# Fitting a minibinder to a CopY family repressor

A surface that mixes greasy and charged side chains poses an awkward chemical problem. Covering hydrocarbon is generally favorable, but covering a charge strips away its water, a cost that a partner must repay. This site on a CopY family transcriptional repressor from Bacillota has both, with helical leucines and isoleucines lying among acidic and basic residues.

The target sequence: MNDKIKRLGDAELEMMLVIWDTSEPVTSNYILERLHGRRGWALSTLMTALARLAAKGFVYCDRTTRTNLYSALISAEEYKAKESRSILEKLYGNSLQNLVTSLYDSHTINDADLSELQKLIEKIERRKNNHA

The starting minibinder, 89 residues long: SDEEEERIIFGFLDSYSDSDVRLIKLIVKLAMGLGDMMGVPMTRKQKRDVKKRVAYLAASFIRNGFEAEETLYYSMRLAYMDLEEVRNQ

The predicted pose of the binder on its target:
Amino acid sequence: MNDKIKRLGDAELEMMLVIWDTSEPVTSNYILERLHGRRGWALSTLMTALARLAAKGFVYCDRTTRTNLYSALISAEEYKAKESRSILEKLYGNSLQNLVTSLYDSHTINDADLSELQKLIEKIERRKNNHA
Amino acid sequence: SDEEEERIIFGFLDSYSDSDVRLIKLIVKLAMGLGDMMGVPMTRKQKRDVKKRVAYLAASFIRNGFEAEETLYYSMRLAYMDLEEVRNQ
Repeated sequence: MNDKIKRLGDAELEMMLVIWDTSEPVTSNYILERLHGRRGWALSTLMTALARLAAKGFVYCDRTTRTNLYSALISAEEYKAKESRSILEKLYGNSLQNLVTSLYDSHTINDADLSELQKLIEKIERRKNNHA
Repeated sequence: SDEEEERIIFGFLDSYSDSDVRLIKLIVKLAMGLGDMMGVPMTRKQKRDVKKRVAYLAASFIRNGFEAEETLYYSMRLAYMDLEEVRNQ
């Protein structure tokens, strides 16, 4: 299962971020509250997404308690090490550069901000080139 | 006031390093710029809420051991989702 770790969609990544932020197993209601209604999800929709995360091997659902408890099977560190960044970097790299250039030209960011952002974008680009 | 707004948005970062706070504030600037590029009209309250949410998300990535460029990348992905939500209200 670990060798078949799939990409997380944006909603799934946000859910994992909530789970990773705590060392304790959490309820589905805890996760829903932390999403702040951002998705407009009913609890049942969240539960379906949690089942998908469990099927992908990202979360464990402890059903031995009165209320189901969810914990991460894949740590943030493990996800970081195994996630394929090259496709995502390709899809977003040019958009980030265009955004940064636009903000600099409008004086929303200064020279120091631009320099720091260019270094980060270069790191994103290097990761793209180093993956096979 | 600007000081009150700053505290509302970033006050929770007291335990973060100066370099992490700087990165988070920069990501928030980028997210607001992204909203402008997308043509998302926002009230003052909506801007505050988006800034708070983006700051929180960036801080969470840092807390979970993501490097600066990863934090930037993923925070901007999730910021796009927040801005689309505002646009569709």

All structures here were predicted, and every binding outcome was computed from them rather than measured. Each mutant was built on and compared with the best design so far, called the reference. Replacements always refer to the binder.

## Charged contacts and the interface edge

Applied to the starting design, p.Glu69Asp was predicted to favor binding. In binder helix 4, Glu69 had rested against the target's Leu120, Lys123, Ile124 and Arg127, forming a salt bridge with Arg127. Aspartate kept all of this and also paired with Lys123. Elsewhere, binder Glu67 gained a salt bridge to that lysine, and binder Arg77 a hydrogen bond to the backbone of target Leu8. The shorter side chain may have placed its charge better between the basic residues. This mutant became the reference.

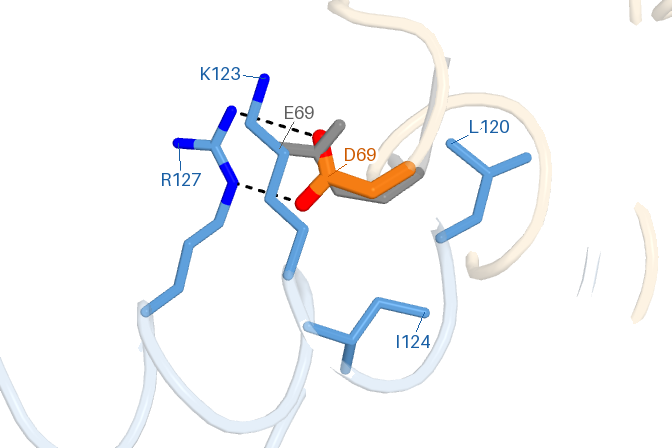
The p.Glu69Asp site with target Leu120, Lys123, Ile124 and Arg127, showing the old side chain in gray, the new in orange and target residues in blue. These views use one predicted model apiece and draw its polar contacts as dashes; the text counts only contacts that most of the models share.

In binder helix 2, p.Leu26Tyr did not appreciably alter predicted affinity. Tyrosine kept leucine's contacts with target Asp113, Glu116 and Leu117 and hydrogen-bonded to the acids. However, binder Lys29 lost its salt bridge to target Asp113, and binder Leu30 lost touch with target Leu117. Gains and losses may have cancelled, and leucine stayed.

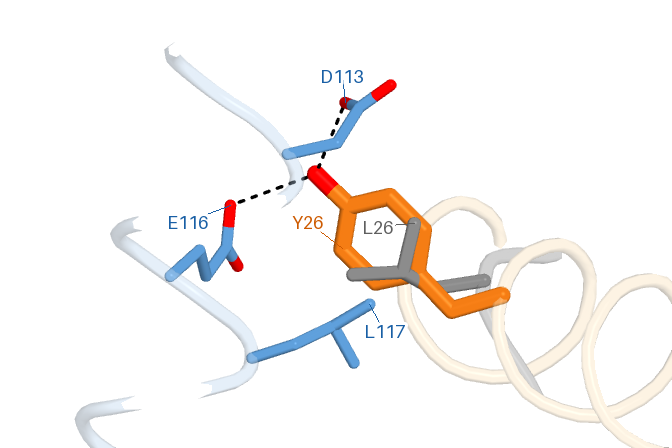
The p.Leu26Tyr site with target Asp113, Glu116 and Leu117.

With p.Asp49Glu in helix 3, the binder's modelled affinity held steady. Aspartate had no lasting contact with the target, and the longer glutamate only grazed target Arg39, probably too little to matter. Binder Leu26 and Leu34 lost packing against target Glu116 and Leu99, respectively. The replacement was not kept.

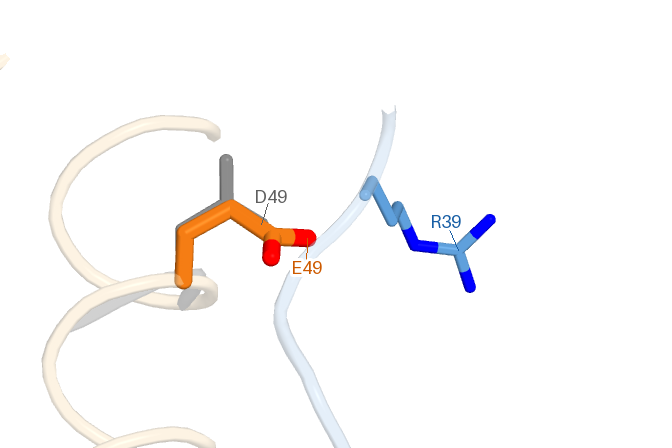
The p.Asp49Glu site near target Arg39, with the old binder laid onto the new pose.

## Aromatic and aliphatic contacts

Against the reference, p.Leu23Val + p.Phe61Val lost heavily on predicted affinity. Binder Leu23, in helix 2, had only brushed target Leu120, whereas Phe61, in helix 3, had nestled against target Leu13 and Leu17. The mutant could not be placed reliably on the target, so its contacts are unknown. Losing the large ring is a plausible cause, but the pair did not separate the two effects.

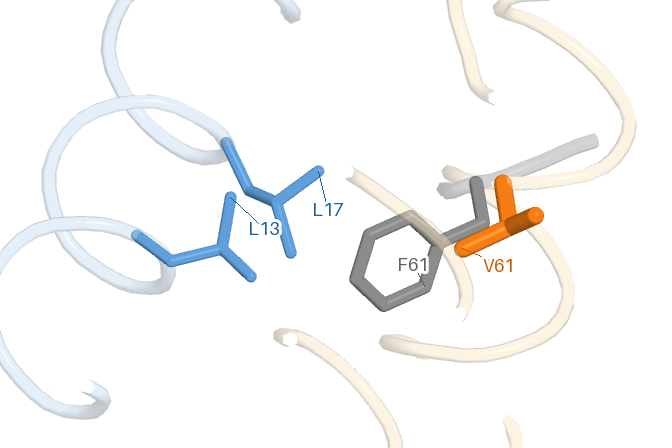
The p.Phe61Val site with target Leu13 and Leu17, the mutant laid onto the earlier design's pose.

Judged against the reference, p.Phe66Tyr conferred essentially no change in computed binding. In the loop between binder helices 3 and 4, either ring lay against target Lys80, and the added hydroxyl found no steady partner. Binder Arg77 lost its hydrogen bond to the backbone of target Leu8. Phenylalanine was retained.

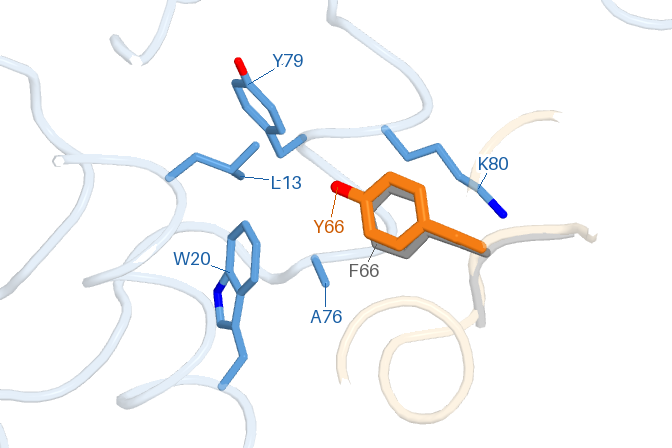
The p.Phe66Tyr site with target Leu13, Trp20, Ala76, Tyr79 and Lys80.

Applied to the reference, p.Leu72Ile was predicted to disfavor binding. Leu72, in binder helix 4, had packed against target Leu117 and Leu120, but the isoleucine mutant gave no trustworthy pose. Isoleucine is similarly greasy, yet it branches closer to the backbone, which may have suited the helix or the packing less well.

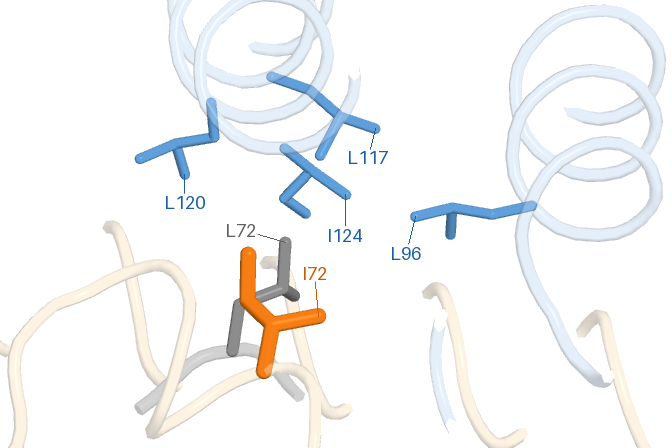
The p.Leu72Ile site with target Leu96, Leu117, Leu120 and Ile124.

Within the binder, p.Leu23Tyr + p.Asp49Tyr decreased predicted affinity. Neither original residue had done much at the interface: Leu23 skimmed target Leu120, and Asp49 had no stable partner. The mutant's placement was uncertain, so contacts cannot explain the loss or assign it to either tyrosine.

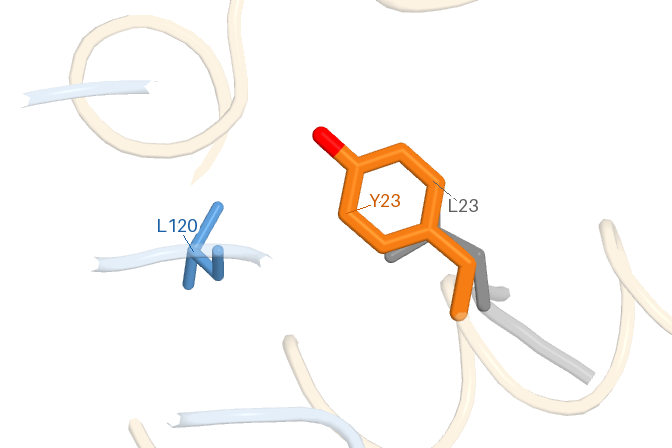
The p.Leu23Tyr site beside target Leu120.

With p.Tyr73Val in helix 4, the binder's modelled affinity rose. Tyrosine had lain against target Ile87, Leu88 and Leu91 and hydrogen-bonded to the Ile87 backbone. Valine gave up that bond, stayed on Leu88 and reached target Ile124. A compact, wholly nonpolar side chain apparently fitted these aliphatic neighbors better. This mutant became the reference.

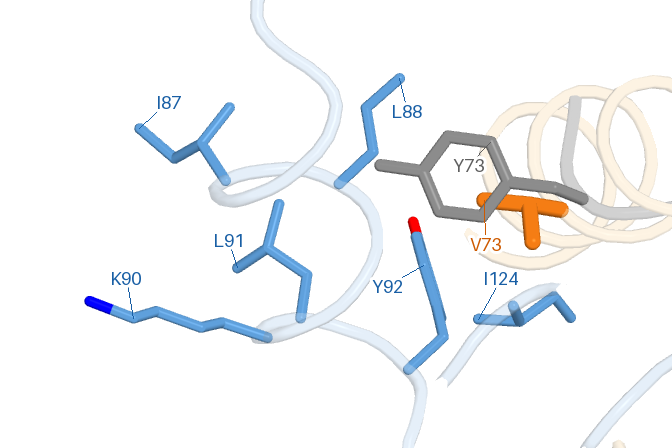
The p.Tyr73Val site with target residues including Ile87, Leu88, Leu91 and Ile124.

## Around the target's Asp21 and Arg38

Against the new reference, p.Ser60Thr tied on predicted affinity. Serine, in binder helix 3, had hydrogen-bonded to target Asp21, while threonine, with its extra methyl group, leaned on target Leu17 instead. Binder Tyr56 also lost its bond to Asp21. The exchange of polar for nonpolar contact seemed roughly even, and serine stayed.

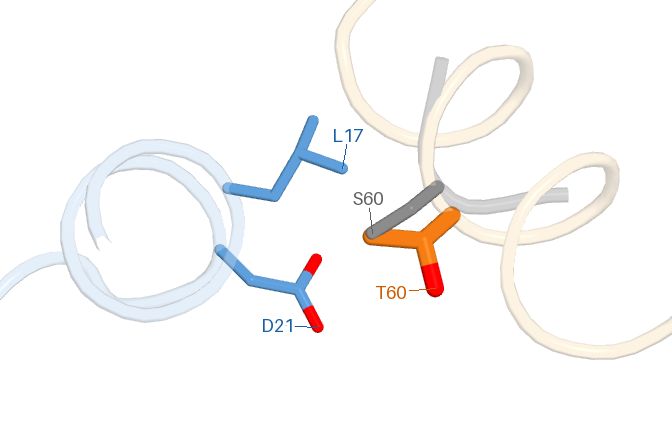
The p.Ser60Thr site with target Leu17 and Asp21.

Judged against the reference, p.Tyr80Arg + p.Asp82Val conferred greatly improved binding in the predictions. Both positions lie in binder helix 4. Residue 80 had no steady target contact before or after, and Val82 lacked even aspartate's glancing contact with target Arg38. Farther away, binder Ser60 settled against target Leu17, while binder Tyr56, Ser60 and Asn64 lost hydrogen bonds to target Asp21.

These contacts do not readily explain so large a gain. The pair made the binder more positive, which might suit the site's acidic residues, but neither replacement can be credited alone. Both were carried forward.

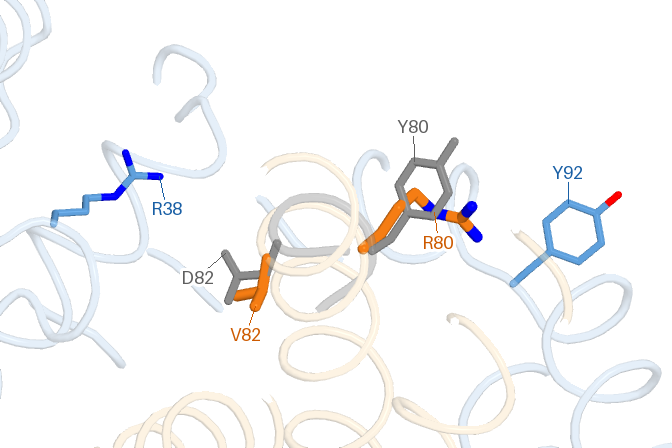
The p.Tyr80Arg + p.Asp82Val sites with target Arg38 and Tyr92.

## The middle of binder helix 4

Applied to this reference, the reversal p.Val73Tyr was predicted to disfavor binding. Tyrosine kept valine's contacts with target Leu88 and Ile124 and added Leu91 and Tyr92. Binder Tyr74 also gained a hydrogen bond to target Glu83, as did the backbone of binder Met76 to target Tyr92. Wider contact was thus no guarantee of a better fit, perhaps because accommodating the ring carried a cost. Valine stayed.

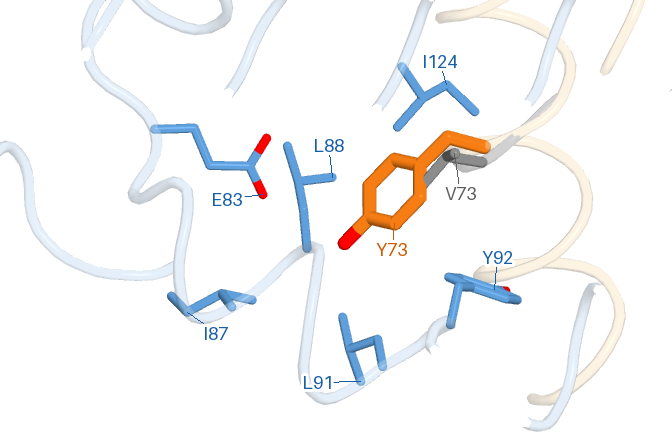
The p.Val73Tyr site with target Glu83, Ile87, Leu88, Leu91, Tyr92 and Ile124.

Within the binder, p.Val73Tyr + p.Tyr74Phe decreased computed affinity. Tyr73 added target Tyr92 to valine's partners, while Phe74 kept target Leu13 and Tyr79 but exchanged Ile87 for Glu83. Binder Lys29 left target Asp113 for Thr108, and binder Asn64 regained its bond to target Asp21. Since Tyr73 alone had already lowered the ranking, the simplest reading is that removing the neighboring hydroxyl failed to rescue it.

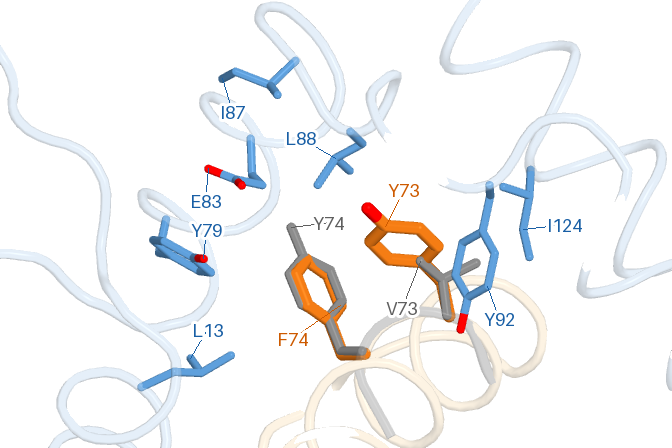
The p.Val73Tyr + p.Tyr74Phe sites with target residues including Leu13, Tyr79, Glu83, Leu88 and Tyr92.

## Binder helices 2 and 3 and their neighbors

With p.Leu34Ile + p.Phe66Tyr, the binder's modelled affinity fell sharply. In helix 2, Ile34 packed against target Leu99, which leucine had only grazed, and the ring at binder position 66 remained on target Lys80. Binder Leu30 lost contact with target Val100, and binder Tyr74 with target Tyr79. Tyr66 had been neutral in an earlier reference, so suspicion falls on isoleucine or the combination, although Ile34 was never tested alone.

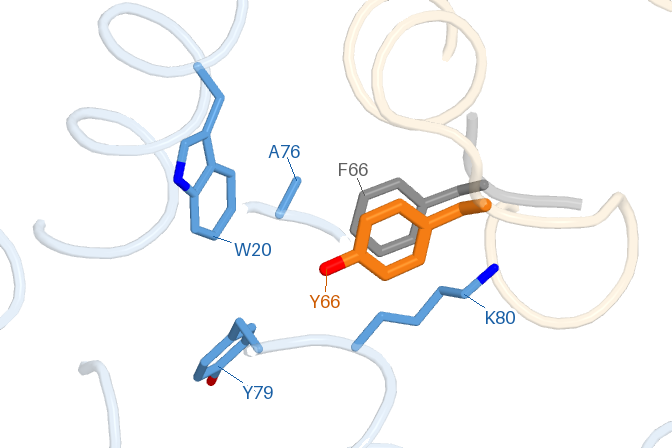
The p.Phe66Tyr site with target Trp20, Ala76, Tyr79 and Lys80.

Against the reference, p.Arg44Lys tied on predicted affinity. This position in binder helix 3 made no lasting target contact with either side chain, and its positive charge was preserved, which probably explains the indifference. Arginine was retained.

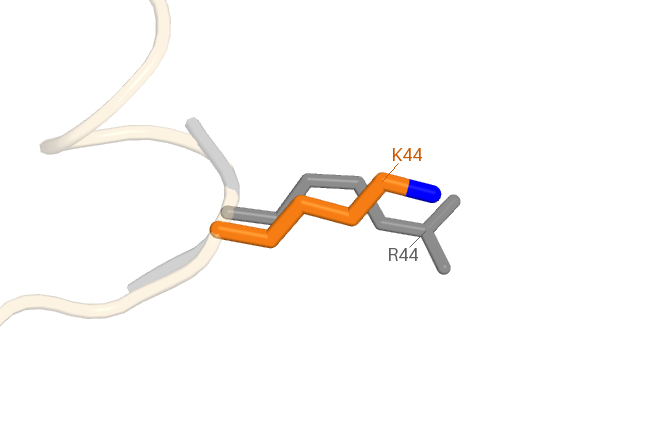
The p.Arg44Lys site, with no target residue close enough to be drawn.

Judged against the reference, p.Leu57Tyr + p.Leu78Lys conferred much weaker predicted binding. In binder helix 3, Tyr57 kept leucine's packing against target Glu14 and added a hydrogen bond to it. In helix 4, Leu78 had covered target Asp10 and Leu13, whereas lysine bonded to the Asp10 backbone and formed a salt bridge with Glu14.

Meanwhile, binder Arg53 lost its own bridge to Glu14 and its bond to the backbone of target His36, and binder Leu30 parted from target Val100. The new polar links may have displaced existing ones while sacrificing nonpolar packing, though the blame cannot be divided between the replacements.

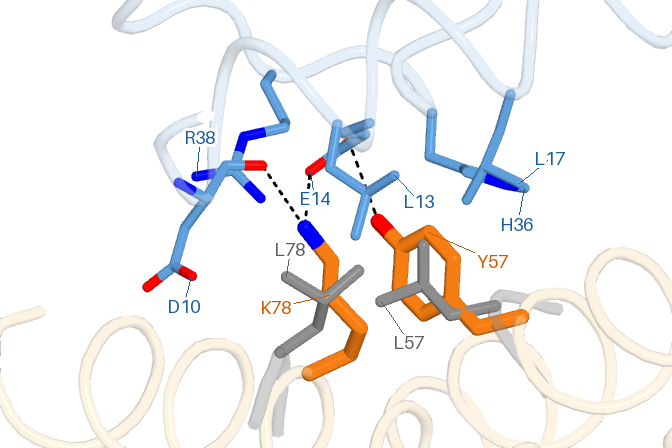
The p.Leu57Tyr + p.Leu78Lys sites with target residues including Asp10, Leu13, Glu14 and His36.

Applied to the reference, p.Lys29Leu was predicted to favor binding. Lysine, in binder helix 2, had formed a salt bridge with target Asp113, while leucine made only light contact with target Leu103, Thr108 and Ile109. Exposed salt bridges often yield little net energy, and a helix-friendly nonpolar residue may have suited this edge better, though such faint contacts leave the reason uncertain. This mutant became the reference.

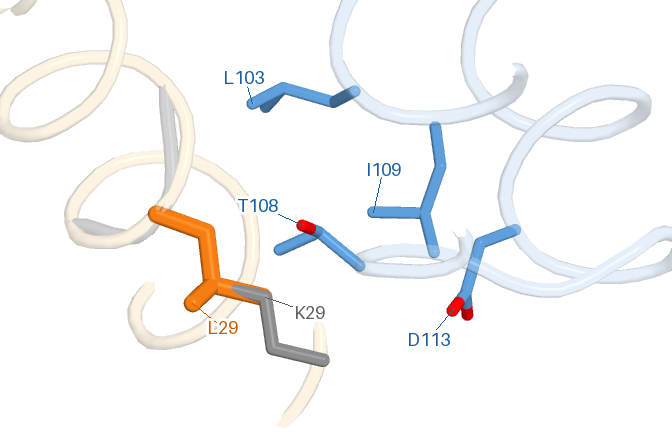
The p.Lys29Leu site with target Leu103, Thr108, Ile109 and Asp113.

In binder helix 3, p.Phe61Glu decreased expected affinity. Phenylalanine had spanned target Leu13 and Leu17, but glutamate reached only Leu17. Around that leucine, binder Ser60 lost contact, Phe66 gained it and Asn64 formed a hydrogen bond to its backbone. Setting a carboxylate against hydrocarbon was probably costly, and a need for nonpolar bulk would also fit the earlier mutant containing Val61. Phenylalanine stayed.

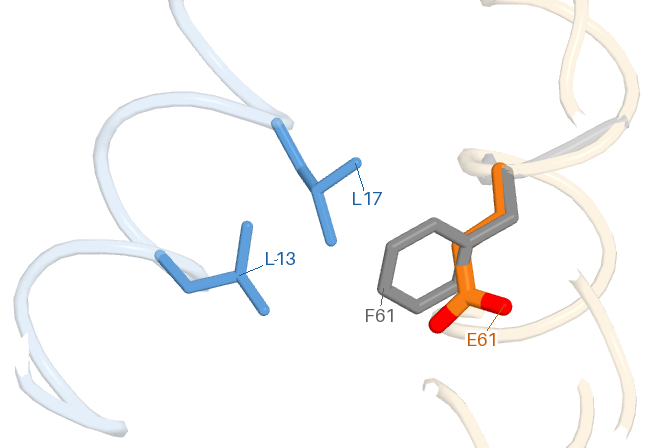
The p.Phe61Glu site with target Leu13 and Leu17.

## The whole interface

The best design overall carried p.Lys29Leu + p.Glu69Asp + p.Tyr73Val + p.Tyr80Arg + p.Asp82Val. Its predicted binding was far better than that of the starting design, and its interface was modelled with confidence.

Its sequence: SDEEEERIIFGFLDSYSDSDVRLIKLIVLLAMGLGDMMGVPMTRKQKRDVKKRVAYLAASFIRNGFEADETLVYSMRLARMVLEEVRNQ

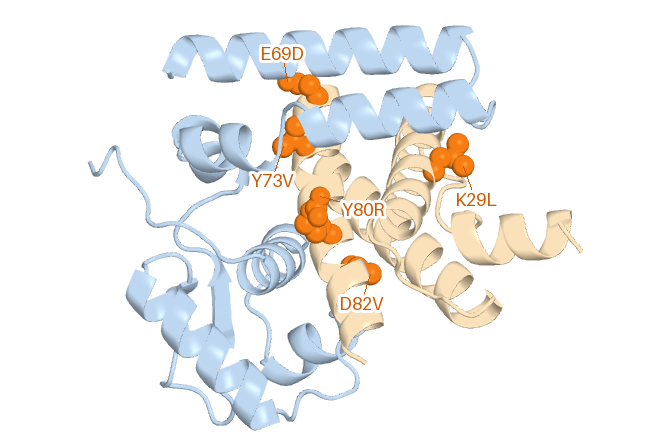
The final complex, with the target in pale blue, the binder in pale orange and side chains that differ from the start as orange spheres.

The predictions favored a binder with well-fitted nonpolar side chains facing the target's leucines and isoleucines. In the final model, binder Phe61 covered target Leu13 and Leu17, Leu72 met target Leu96 and Leu120, and the compact Val73 met target Leu91 and Ile124. Binder Leu30, Tyr74 and Leu78 extended this packing, although none was varied alone.

Among the charges, the predictions favored a short acid at binder position 69, facing target Lys123 and Arg127 alongside the binder's Glu67 and Glu70. The best design also kept binder Arg53 and Arg77 paired with target Glu14 and Asp10. At the binder's margins, leucine was preferred to lysine at 29, and Arg80 and Val82 were favored as a pair.

The predictions argued against an acid at binder position 61, isoleucine at 72 and tyrosine at 73. They also disfavored both pairs that altered Leu23, as well as Ile34 with Tyr66 and Tyr57 with Lys78. On this target, extra hydrogen bonds or salt bridges did not reliably improve predicted binding, particularly where nonpolar packing was lost alongside them.